# Designing a minibinder against a bacterial response regulator

The target, a two-component response regulator from Erythrobacteraceae (possibly a single domain of it): MKPRILLLEDEPLILMDLELSAEDLGCEPVLATRVDDALDVLEKDHDIAVAVLDFTLPENCNCIPVARELERRAVPYLLHSGDLDRLREAIRSLDAPIIPKPANGRTVIERAIGLIQREPQPT

The starting design, a helical minibinder of 91 residues: HERRRRFSREFRAFIRELMRSKDPKVRKLLRELIRLARRFQELLERGGSEEEEEEVRRELREVFRELRKLVGISAEDVERFFEEFVNYLRQ

The predicted pose of the binder on its target:
Amino acid sequence: MKPRILLLEDEPLILMDLELSAEDLGCEPVLATRVDDALDVLEKDHDIAVAVLDFTLPENCNCIPVARELERRAVPYLLHSGDLDRLREAIRSLDAPIIPKPANGRTVIERAIGLIQREPQPT
Amino acid sequence: HERRRRFSREFRAFIRELMRSKDPKVRKLLRELIRLARRFQELLERGGSEEEEEEVRRELREVFRELRKLVGISAEDVERFFEEFVNYLRQ
């Protein structure tokens, strides 16, 4: 079964790049463009292995509610964000890896896949 | 706020329809679209020649025309969507 990766991004071209990169890297992308959509996915899909979250979303919303739900489920995630100077304080509260925009979709997905492997059992 | 142009509602719907497709031909064209978009942006960044830019524009237009055949949008919409896409890539 391919790892399922939640992609929360409202910009069509960025989301397309992420989706195609996820497919190329052996993941099954699950797409969301709004916080509500992402939360609905998490409620219904317990097989999400990792998430990529765009911090800034169109509703004057940010991804924090989604990040908290992922944390509650022990699902790793990373932040893919622009405007880091303005959002620095809010982003610091999340303690997750941050990839500044712009970034190649393949690079973002490779980084996300690495988070799945960051919790191996051999300690 | 970022200076990035927003896509029209019709263009966003078009892209979402393409992304839902499982047709290998559509998926291949979407990958080519992303590849060409990156080339175009690199040319704009480094100041590529007018000839280089026109070649990439021609390839982009062909991708949109192929997508039209597979998704069934009008020729008028294809040209409008192509121009919208190019304008987006310029900023």
């Amino acid at each position: 079964m391919k790892p399922r990766i939640l992609l929360l991004e409202d910009e069509p071209l960025i989301l397309m790049d992420l989706e195609l990169s996820a497919e190329d890297l052996g993941c099954e992308p699950v797409l969301a463009t709004r916080v509500d959509d992402a939360l609905d996915v998490l409620e219904k899909d317990h097989d999400i292995a990792v998430a990529v979250l765009d911090f800034t979303l169109p509703e004057n919303c940010n991804c924090i509610p989604v990040a908290r739900e992922l944390e509650r489920r022990a699902v790793p995630y990373l932040l893919h964000s622009g405007d880091l100077d303005r959002l620095r304080e809010a982003i610091r509260s999340l303690d997750a890896p941050i990839i500044p925009k712009p970034a190649n979709g393949r690079t973002v997905i490779e980084r996300a896949i690495g988070l799945i492997q960051r919790e191996p059992q051999p300690t | 706020h970022e200076r990035r142009r927003r896509f029209s509602r019709e263009f966003r719907a078009f892209i979402r329809e393409l992304m839902r497709s499982k047709d290998p031909k559509v998926r291949k064209l979407l990958r080519e679209l992303i590849r060409l978009a990156r080339r175009f942006q690199e040319l704009l960044e480094r100041g590529g020649s007018e000839e280089e830019e026109e070649e990439v524009r021609r390839e982009l237009r062909e991708v949109f025309r192929e997508l039209r055949k597979l998704v069934g949008i009008s020729a008028e919409d294809v040209e409008r969507f192509f121009e919208e896409f190019v304008n987006y890539l310029r900023q």

The site centred on the target helix running from Pro12 to Asp24. There, target Pro12, Leu13, Leu15, Met16 and Leu20 offered a nonpolar surface, bordered by acidic Asp17, Glu19, Glu23 and Asp24. The starting binder met the nonpolar part with side chains such as Phe7, Ile15, Met19, Leu30, Ile34 and Tyr88, and the acids with Arg27, Arg31 and Arg38.

None of these binders was made or assayed; all structures and binding effects were computed. Each design added substitutions to the reference, meaning the best binder so far, and was compared with it.

## The binder's first and fourth helices

Owing to R4F, M19I and Y88W, the first complex was predicted to weaken greatly. In the starting design, binder Met19 lay against target Leu15 and Met16, Tyr88 rested on target Leu13, and Arg4 grazed target Glu11. The variant could not be placed reliably, so its contacts were unknown. Branched isoleucine and bulky tryptophan may have fitted poorly, and the starting design remained the reference.

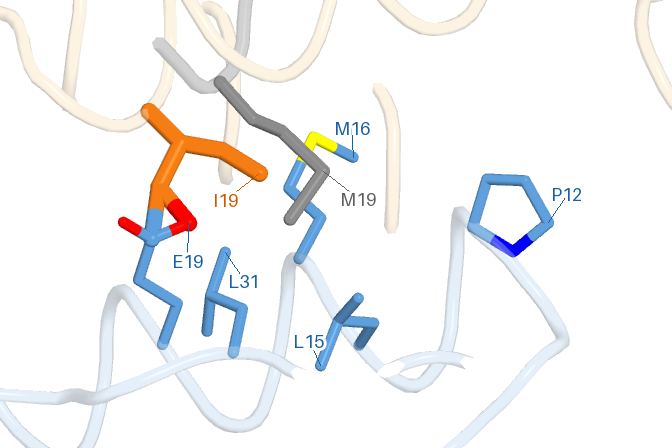
M19I near target Leu15 and Met16, with the old side chain gray, the new one orange and target residues blue. Only one of the repeated predictions is pictured each time, with dashes for its possible hydrogen bonds; the text follows the consensus of the predictions, so the two can differ.

For R9E, A13E and V86I, the predicted change in binding was an increase. None of these positions touched the target steadily before or after. Elsewhere, binder Phe7 gained contact with target Glu11, and binder Arg16 and Met19 with target Pro12. The effect was presumably indirect, and the contacts did not reveal its source. This design became the reference.

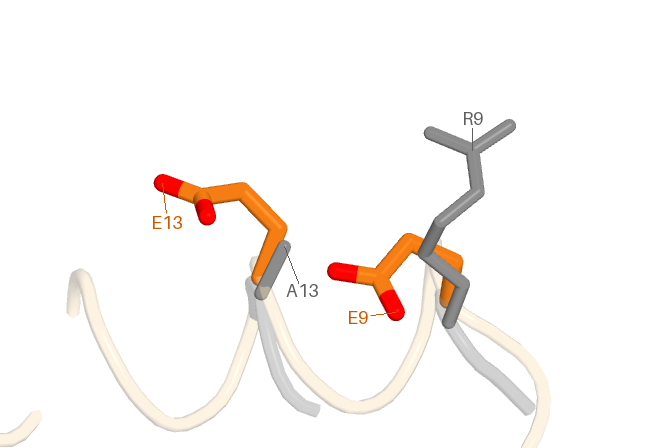
R9E and A13E, with the old binder laid onto the new pose and no target residue close enough to draw.

## The patch around target Met16

Binding-wise, the R4Q, M19L, L30M variant was predicted to be impaired. Binder Leu19 kept target Pro12 and Met16 but lost Leu15, while Met30 added target Leu20 to its contact with Met16. Position 4 lost a glancing touch on target Lys101, and binder Arg38 left target Asn104. The wider reach at position 30 apparently did not offset the losses.

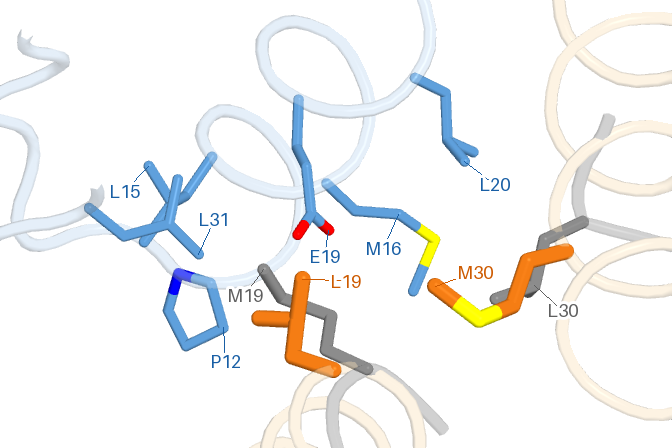
M19L and L30M among target Pro12, Leu15, Met16 and Leu20.

Owing to M19Q, L33Q and I34V, the modelled complex became much weaker. Binder Gln19 held only target Met16, giving up Pro12 and Leu15, and a polar amide was probably a poor cover for this hydrophobic patch. Position 33 still only brushed target Met16, while Val34 kept target Met16 and Asp17 and added Leu20. Binder Arg16 and Arg38 also lost packing contacts.

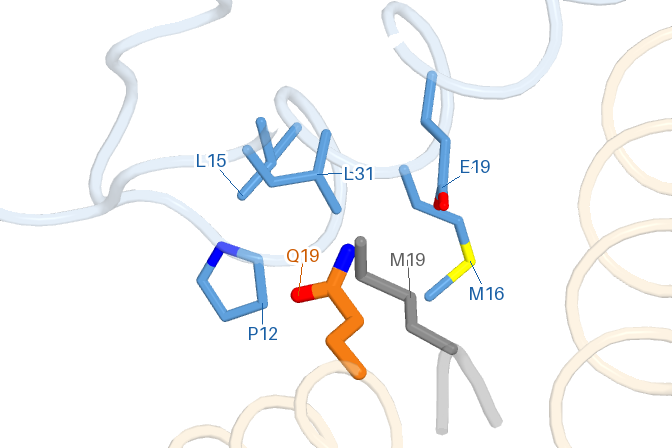
M19Q beside target Pro12, Leu15 and Met16.

## The edges of the interface

With R4E, F7A and Y88H, the computed change in binding was a decrease. Binder Phe7 had covered target Glu11 and Leu13, whereas Ala7 and Glu4 made no steady contact. His88 still rested on target Leu13, although its smaller, more polar ring may have suited leucine less well than tyrosine did.

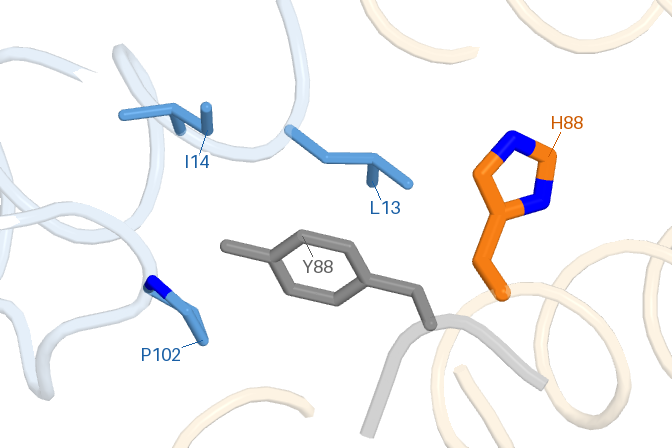
Y88H near target Leu13, Ile14 and Pro102.

In predicted binding, the R4K, R16W, R27F variant was severely impaired. Binder Arg27 had formed salt bridges with target Glu19 and Glu23; uncharged Phe27 merely grazed target Met16. Trp16 stayed on target Pro12, and Lys4 brushed target Asp83. The binder shifted, gaining some contacts, but its Met19 left target Leu15 and Met16 and its Arg31 parted from target Asp24. Losing the charge at position 27 plausibly helped dislodge it.

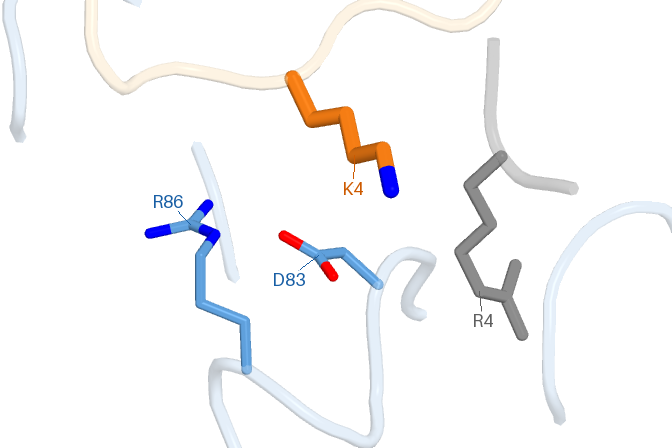
R4K near target Asp83 and Arg86, with the old binder laid onto the new pose.

## The second helix and the target's acids

Owing to R31L, I34V and Y88F, the complex was expected to weaken sharply. No trustworthy placement emerged. In the reference, binder Arg31 both packed against target Leu20 and paired with Glu23 and Asp24, and leucine could offer only the packing. Valine also shortened the side chain facing target Met16 and Asp17, while phenylalanine removed a hydroxyl near target Leu13.

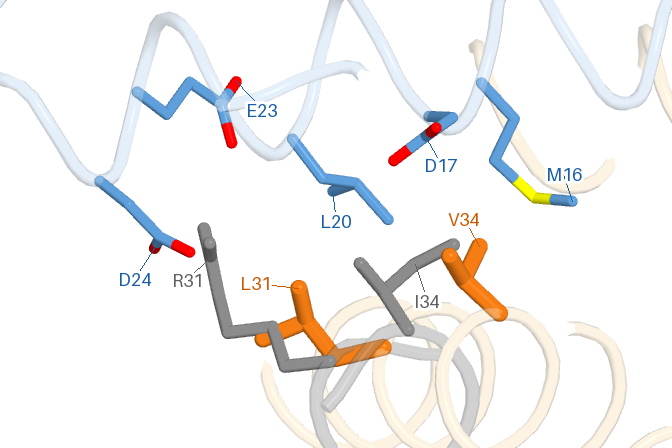
I34V and R31L facing target Met16, Asp17, Leu20, Glu23 and Asp24.

The predicted effect of F11L, R31N and Q41L on binding was a large decrease. The binder's position was again uncertain. Its Phe11 and Gln41 had made no steady target contact, which left Arg31 as the most obvious loss. Asparagine, though polar, had neither the length nor the charge to replace the salt bridges with target Glu23 and Asp24.

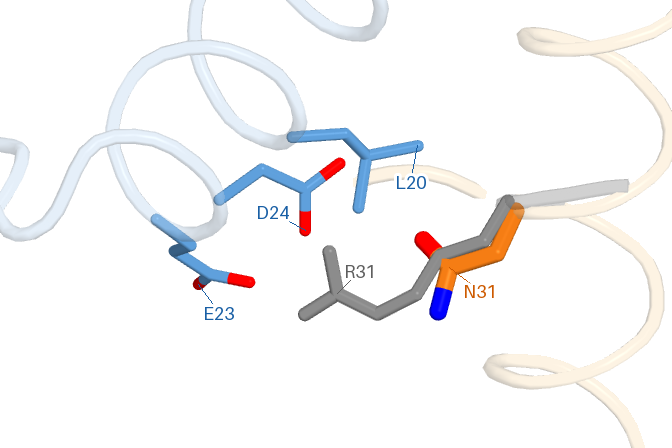
R31N near target Leu20, Glu23 and Asp24, with the variant laid onto the reference pose.

As for the R4K, F7H, R31N variant, its modelled binding was greatly impaired. It too lacked a dependable pose. Lysine preserved the charge at binder position 4, but histidine put a more polar ring where Phe7 had met target Glu11 and Leu13. The recurrence of R31N strengthened the suspicion that Arg31 mattered, without isolating it.

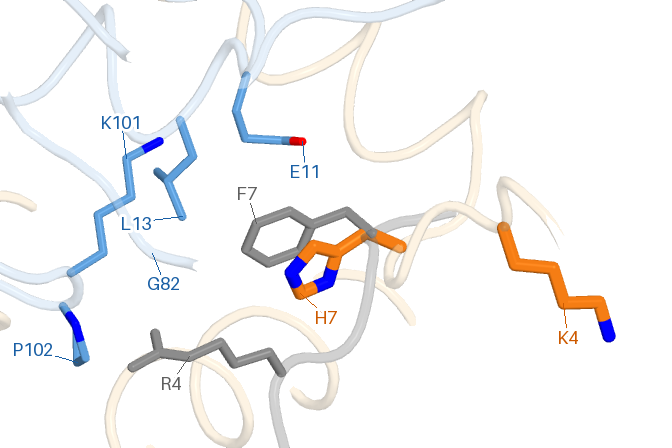
R4K and F7H near target Glu11, Leu13 and Lys101, with the variant laid onto the reference pose.

Owing to F7H, R27Q and I34V, the computed complex weakened markedly. No convincing arrangement was found, even with binder Arg31 intact. Glutamine at position 27 could donate hydrogen bonds but could not balance the charges of target Glu19 and Glu23. Both accompanying substitutions had appeared in earlier low-ranking designs, so the cause remained ambiguous.

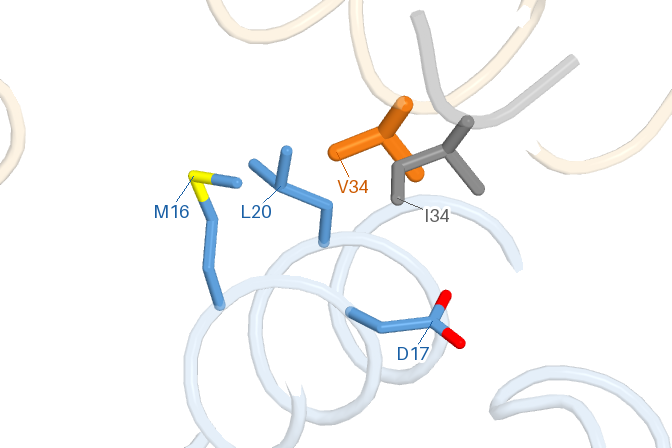
I34V opposite target Met16, Asp17 and Leu20.

## Around target Glu11 and Pro12

For F7Y, I15F and R16Q, the expected change in binding was a decrease. Binder Tyr7 hydrogen-bonded to the backbone of target Asp10 and packed on Pro12, in place of Glu11 and Leu13. Phe15 kept only target Met16, where Ile15 had also met Pro12 and Leu13, and Gln16 exchanged target Pro12 for a faint touch on Thr33. Binder Arg12 lost its salt bridge to target Glu11. The new hydrogen bond seemed insufficient to repay these losses.

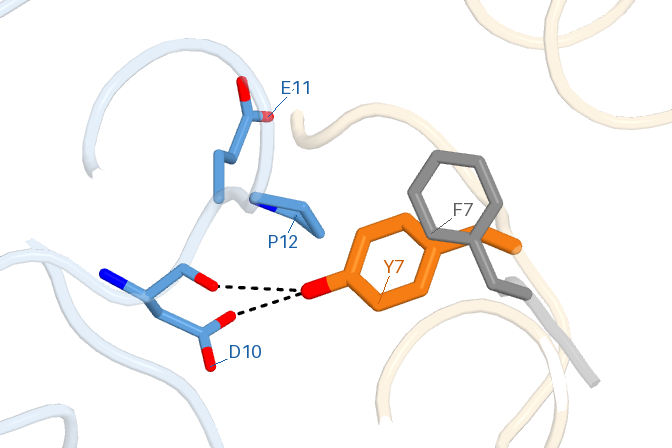
F7Y beside target Asp10, Glu11 and Pro12, with the old binder laid onto the new pose.

Binding-wise, the R12H, L30F, R31Y variant was predicted to be badly impaired. It could not be positioned with confidence. The substitutions removed the binder's charged partners for target Glu11, Glu23 and Asp24, and enlarged the side chain resting on target Met16. Lost charge pairing, crowding or both could have been responsible.

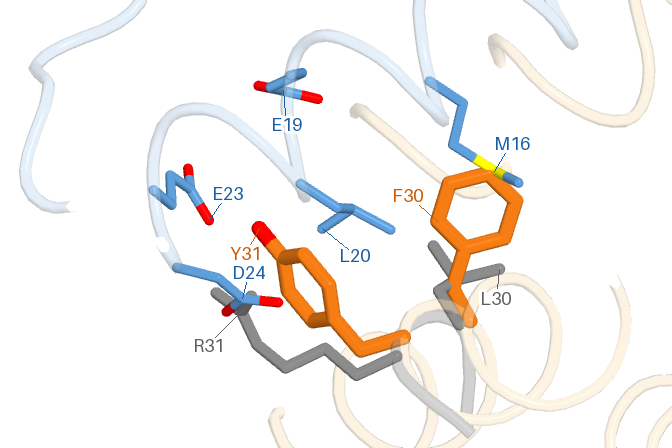
R31Y and L30F near target Met16, Leu20, Glu23 and Asp24, with the variant laid onto the reference pose.

Owing to R4E, R12K and I15M, the complex was predicted to weaken substantially. Yet binder Lys12 kept target Glu11 and Pro12 and added a salt bridge to Asp10. Met15 lost target Leu13, which binder Ile34 picked up, while Glu4 made no steady contact and Phe7 left target Glu11. These modest exchanges did not explain so large a decline.

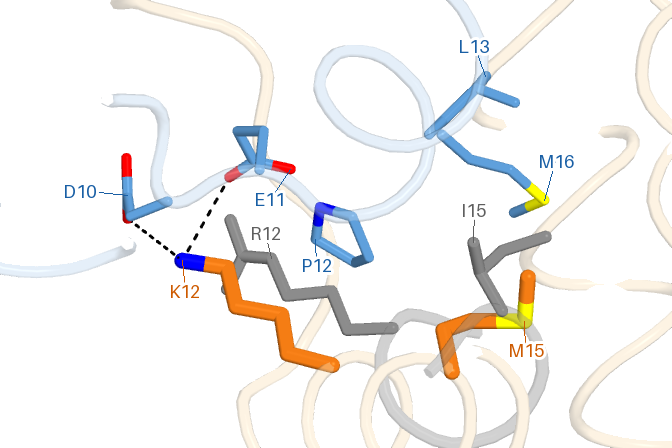
R12K and I15M beside target Asp10, Glu11, Pro12, Leu13 and Met16.

With R4E, F11A and F81Y, the modelled change in binding was a steep decrease. None of the new side chains touched the target steadily, and only Arg4 had grazed it before. However, binder Arg16 and Met19 both lost target Pro12, while Tyr88 gained target Glu11. Binder Phe11 and Phe81 may have supported the fold that presented the interface, although Glu4 could also have contributed.

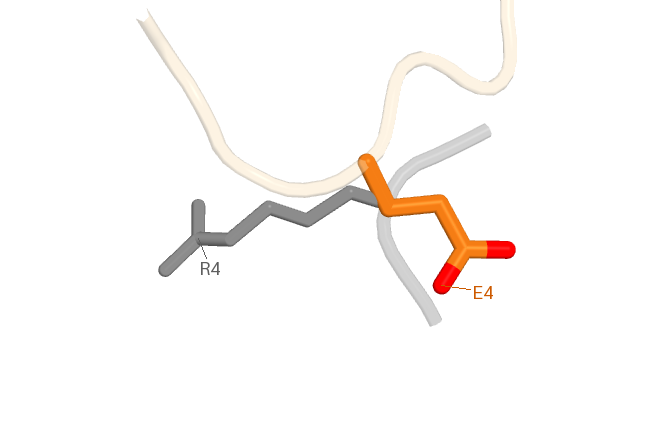
R4E, with the old binder laid onto the new pose and no target residue close enough to draw.

## Across the face of the target helix

The R16I, V26I, I34L variant was predicted to be improved in binding. The binder settled into a shifted pose, with Ile16 on target Thr33 instead of Pro12, and Ile26 still away from the target. Leu34 kept target Asp17 and traded Met16 for Leu13 and Leu20, while binder Leu33 took up Met16. Binder Met19 exchanged target Pro12 for Glu19, Phe7 moved from target Leu13 to Pro12, and Arg12 lost its salt bridge. A better nonpolar fit was a plausible cause, though no substitution was tested alone. This design became the reference.

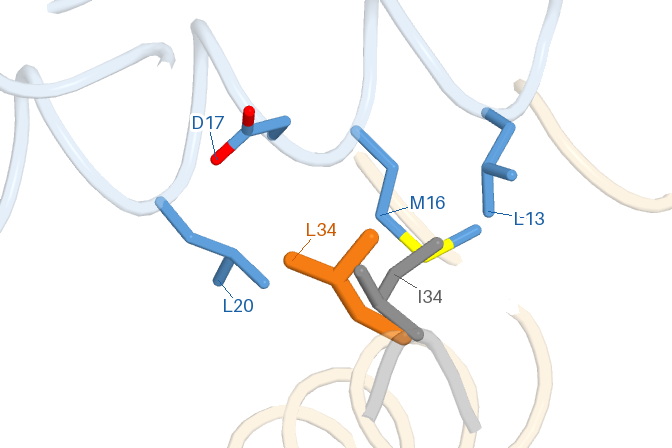
I34L among target Leu13, Met16, Asp17 and Leu20, with the old binder laid onto the new pose.

Following F7A, I16L and M19L, the computed complex stayed about as strong as before. Binder Ala7 lost target Pro12, but Leu16 kept target Thr33 and Leu19 retained target Leu15, Met16 and Glu19. Binder Leu34 replaced Leu30 on target Met16. F7A and M19L had each appeared in weaker-ranked designs, so their tolerance here probably depended on the pose or the accompanying substitutions. The reference was kept.

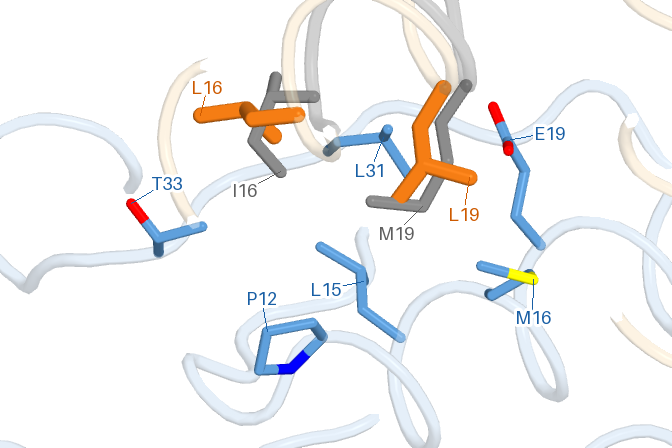
M19L and I16L near target Leu15, Met16, Glu19 and Thr33.

For D23N, R38L and R57A, the predicted change in binding was essentially none. Binder Leu38 gave up the salt bridge to target Asp17 and only skimmed Leu13, while positions 23 and 57 stayed clear of the target. Binder Arg4 gained a salt bridge to target Asp10, and Leu34 reached target Met16. Either the Asp17 pairing mattered little or these gains compensated for it. The reference was unchanged.

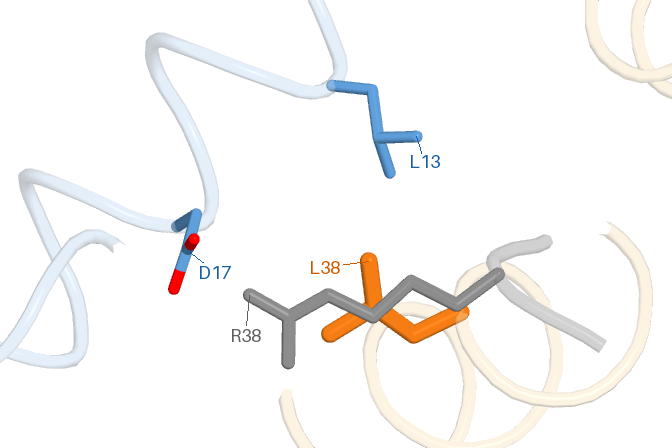
R38L near target Leu13 and Asp17.

In modelled binding, the F7R, M19F, R31Q variant was heavily impaired. Binder Phe19 kept the contacts of Met19 and added target Leu31, but Arg7 left target Pro12 and binder Leu30 left target Met16. Gln31 still packed against target Leu20, without the salt bridges to Glu23 and Asp24. This suggested that packing at position 31 could not stand in for charge.

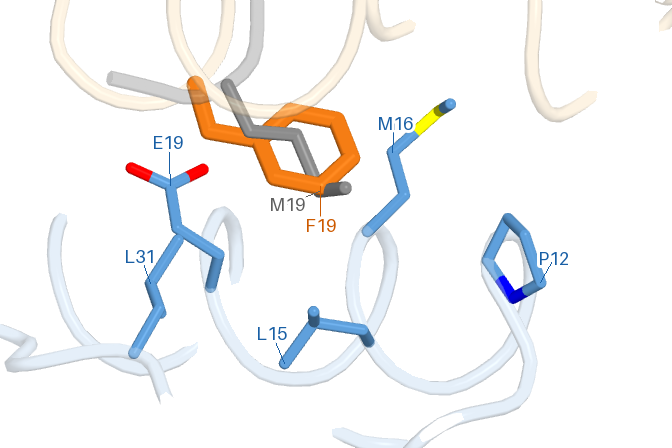
M19F among target Leu15, Met16, Glu19 and Leu31.

## The interface as a whole

The best design carried R9E, A13E and V86I together with R16I, V26I and I34L: HERRRRFSEEFREFIIELMRSKDPKIRKLLRELLRLARRFQELLERGGSEEEEEEVRRELREVFRELRKLVGISAEDVERFFEEFINYLRQ

It ranked far above the start, and its interface was predicted with confidence.

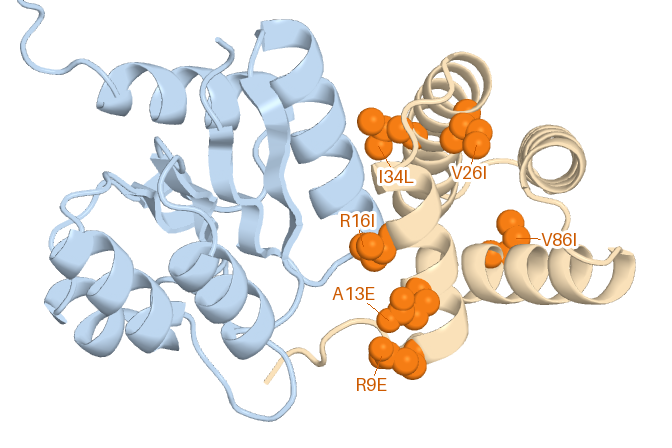
The final complex, with the target pale blue, the binder pale orange and side chains that differ from the start as orange spheres.

The predictions favored a nonpolar centre with a positively charged border. Binder Met19 covered target Leu15, Met16 and Glu19, with leucine tolerated in one setting. Binder Leu30 and Leu33 met target Met16, Leu34 spanned target Leu13, Asp17 and Leu20, and Ala37 touched target Leu13. At the margins, an aliphatic residue at binder position 16 suited target Thr33, and Tyr88 packed and hydrogen-bonded against target Glu11 and the backbone of Leu13.

On the border, the predictions favored binder Arg27 for target Glu19 and Glu23, and Arg31 for target Glu23 and Asp24. Every design that replaced either ranked far lower, although always alongside other substitutions. Binder Arg38 and Phe7 appeared more dispensable in the final pose. With the same caution, the predictions argued against valine at binder position 34, against polar, beta-branched or aromatic residues at position 19, and against shrinking Phe11, even though it made no steady contact with the target.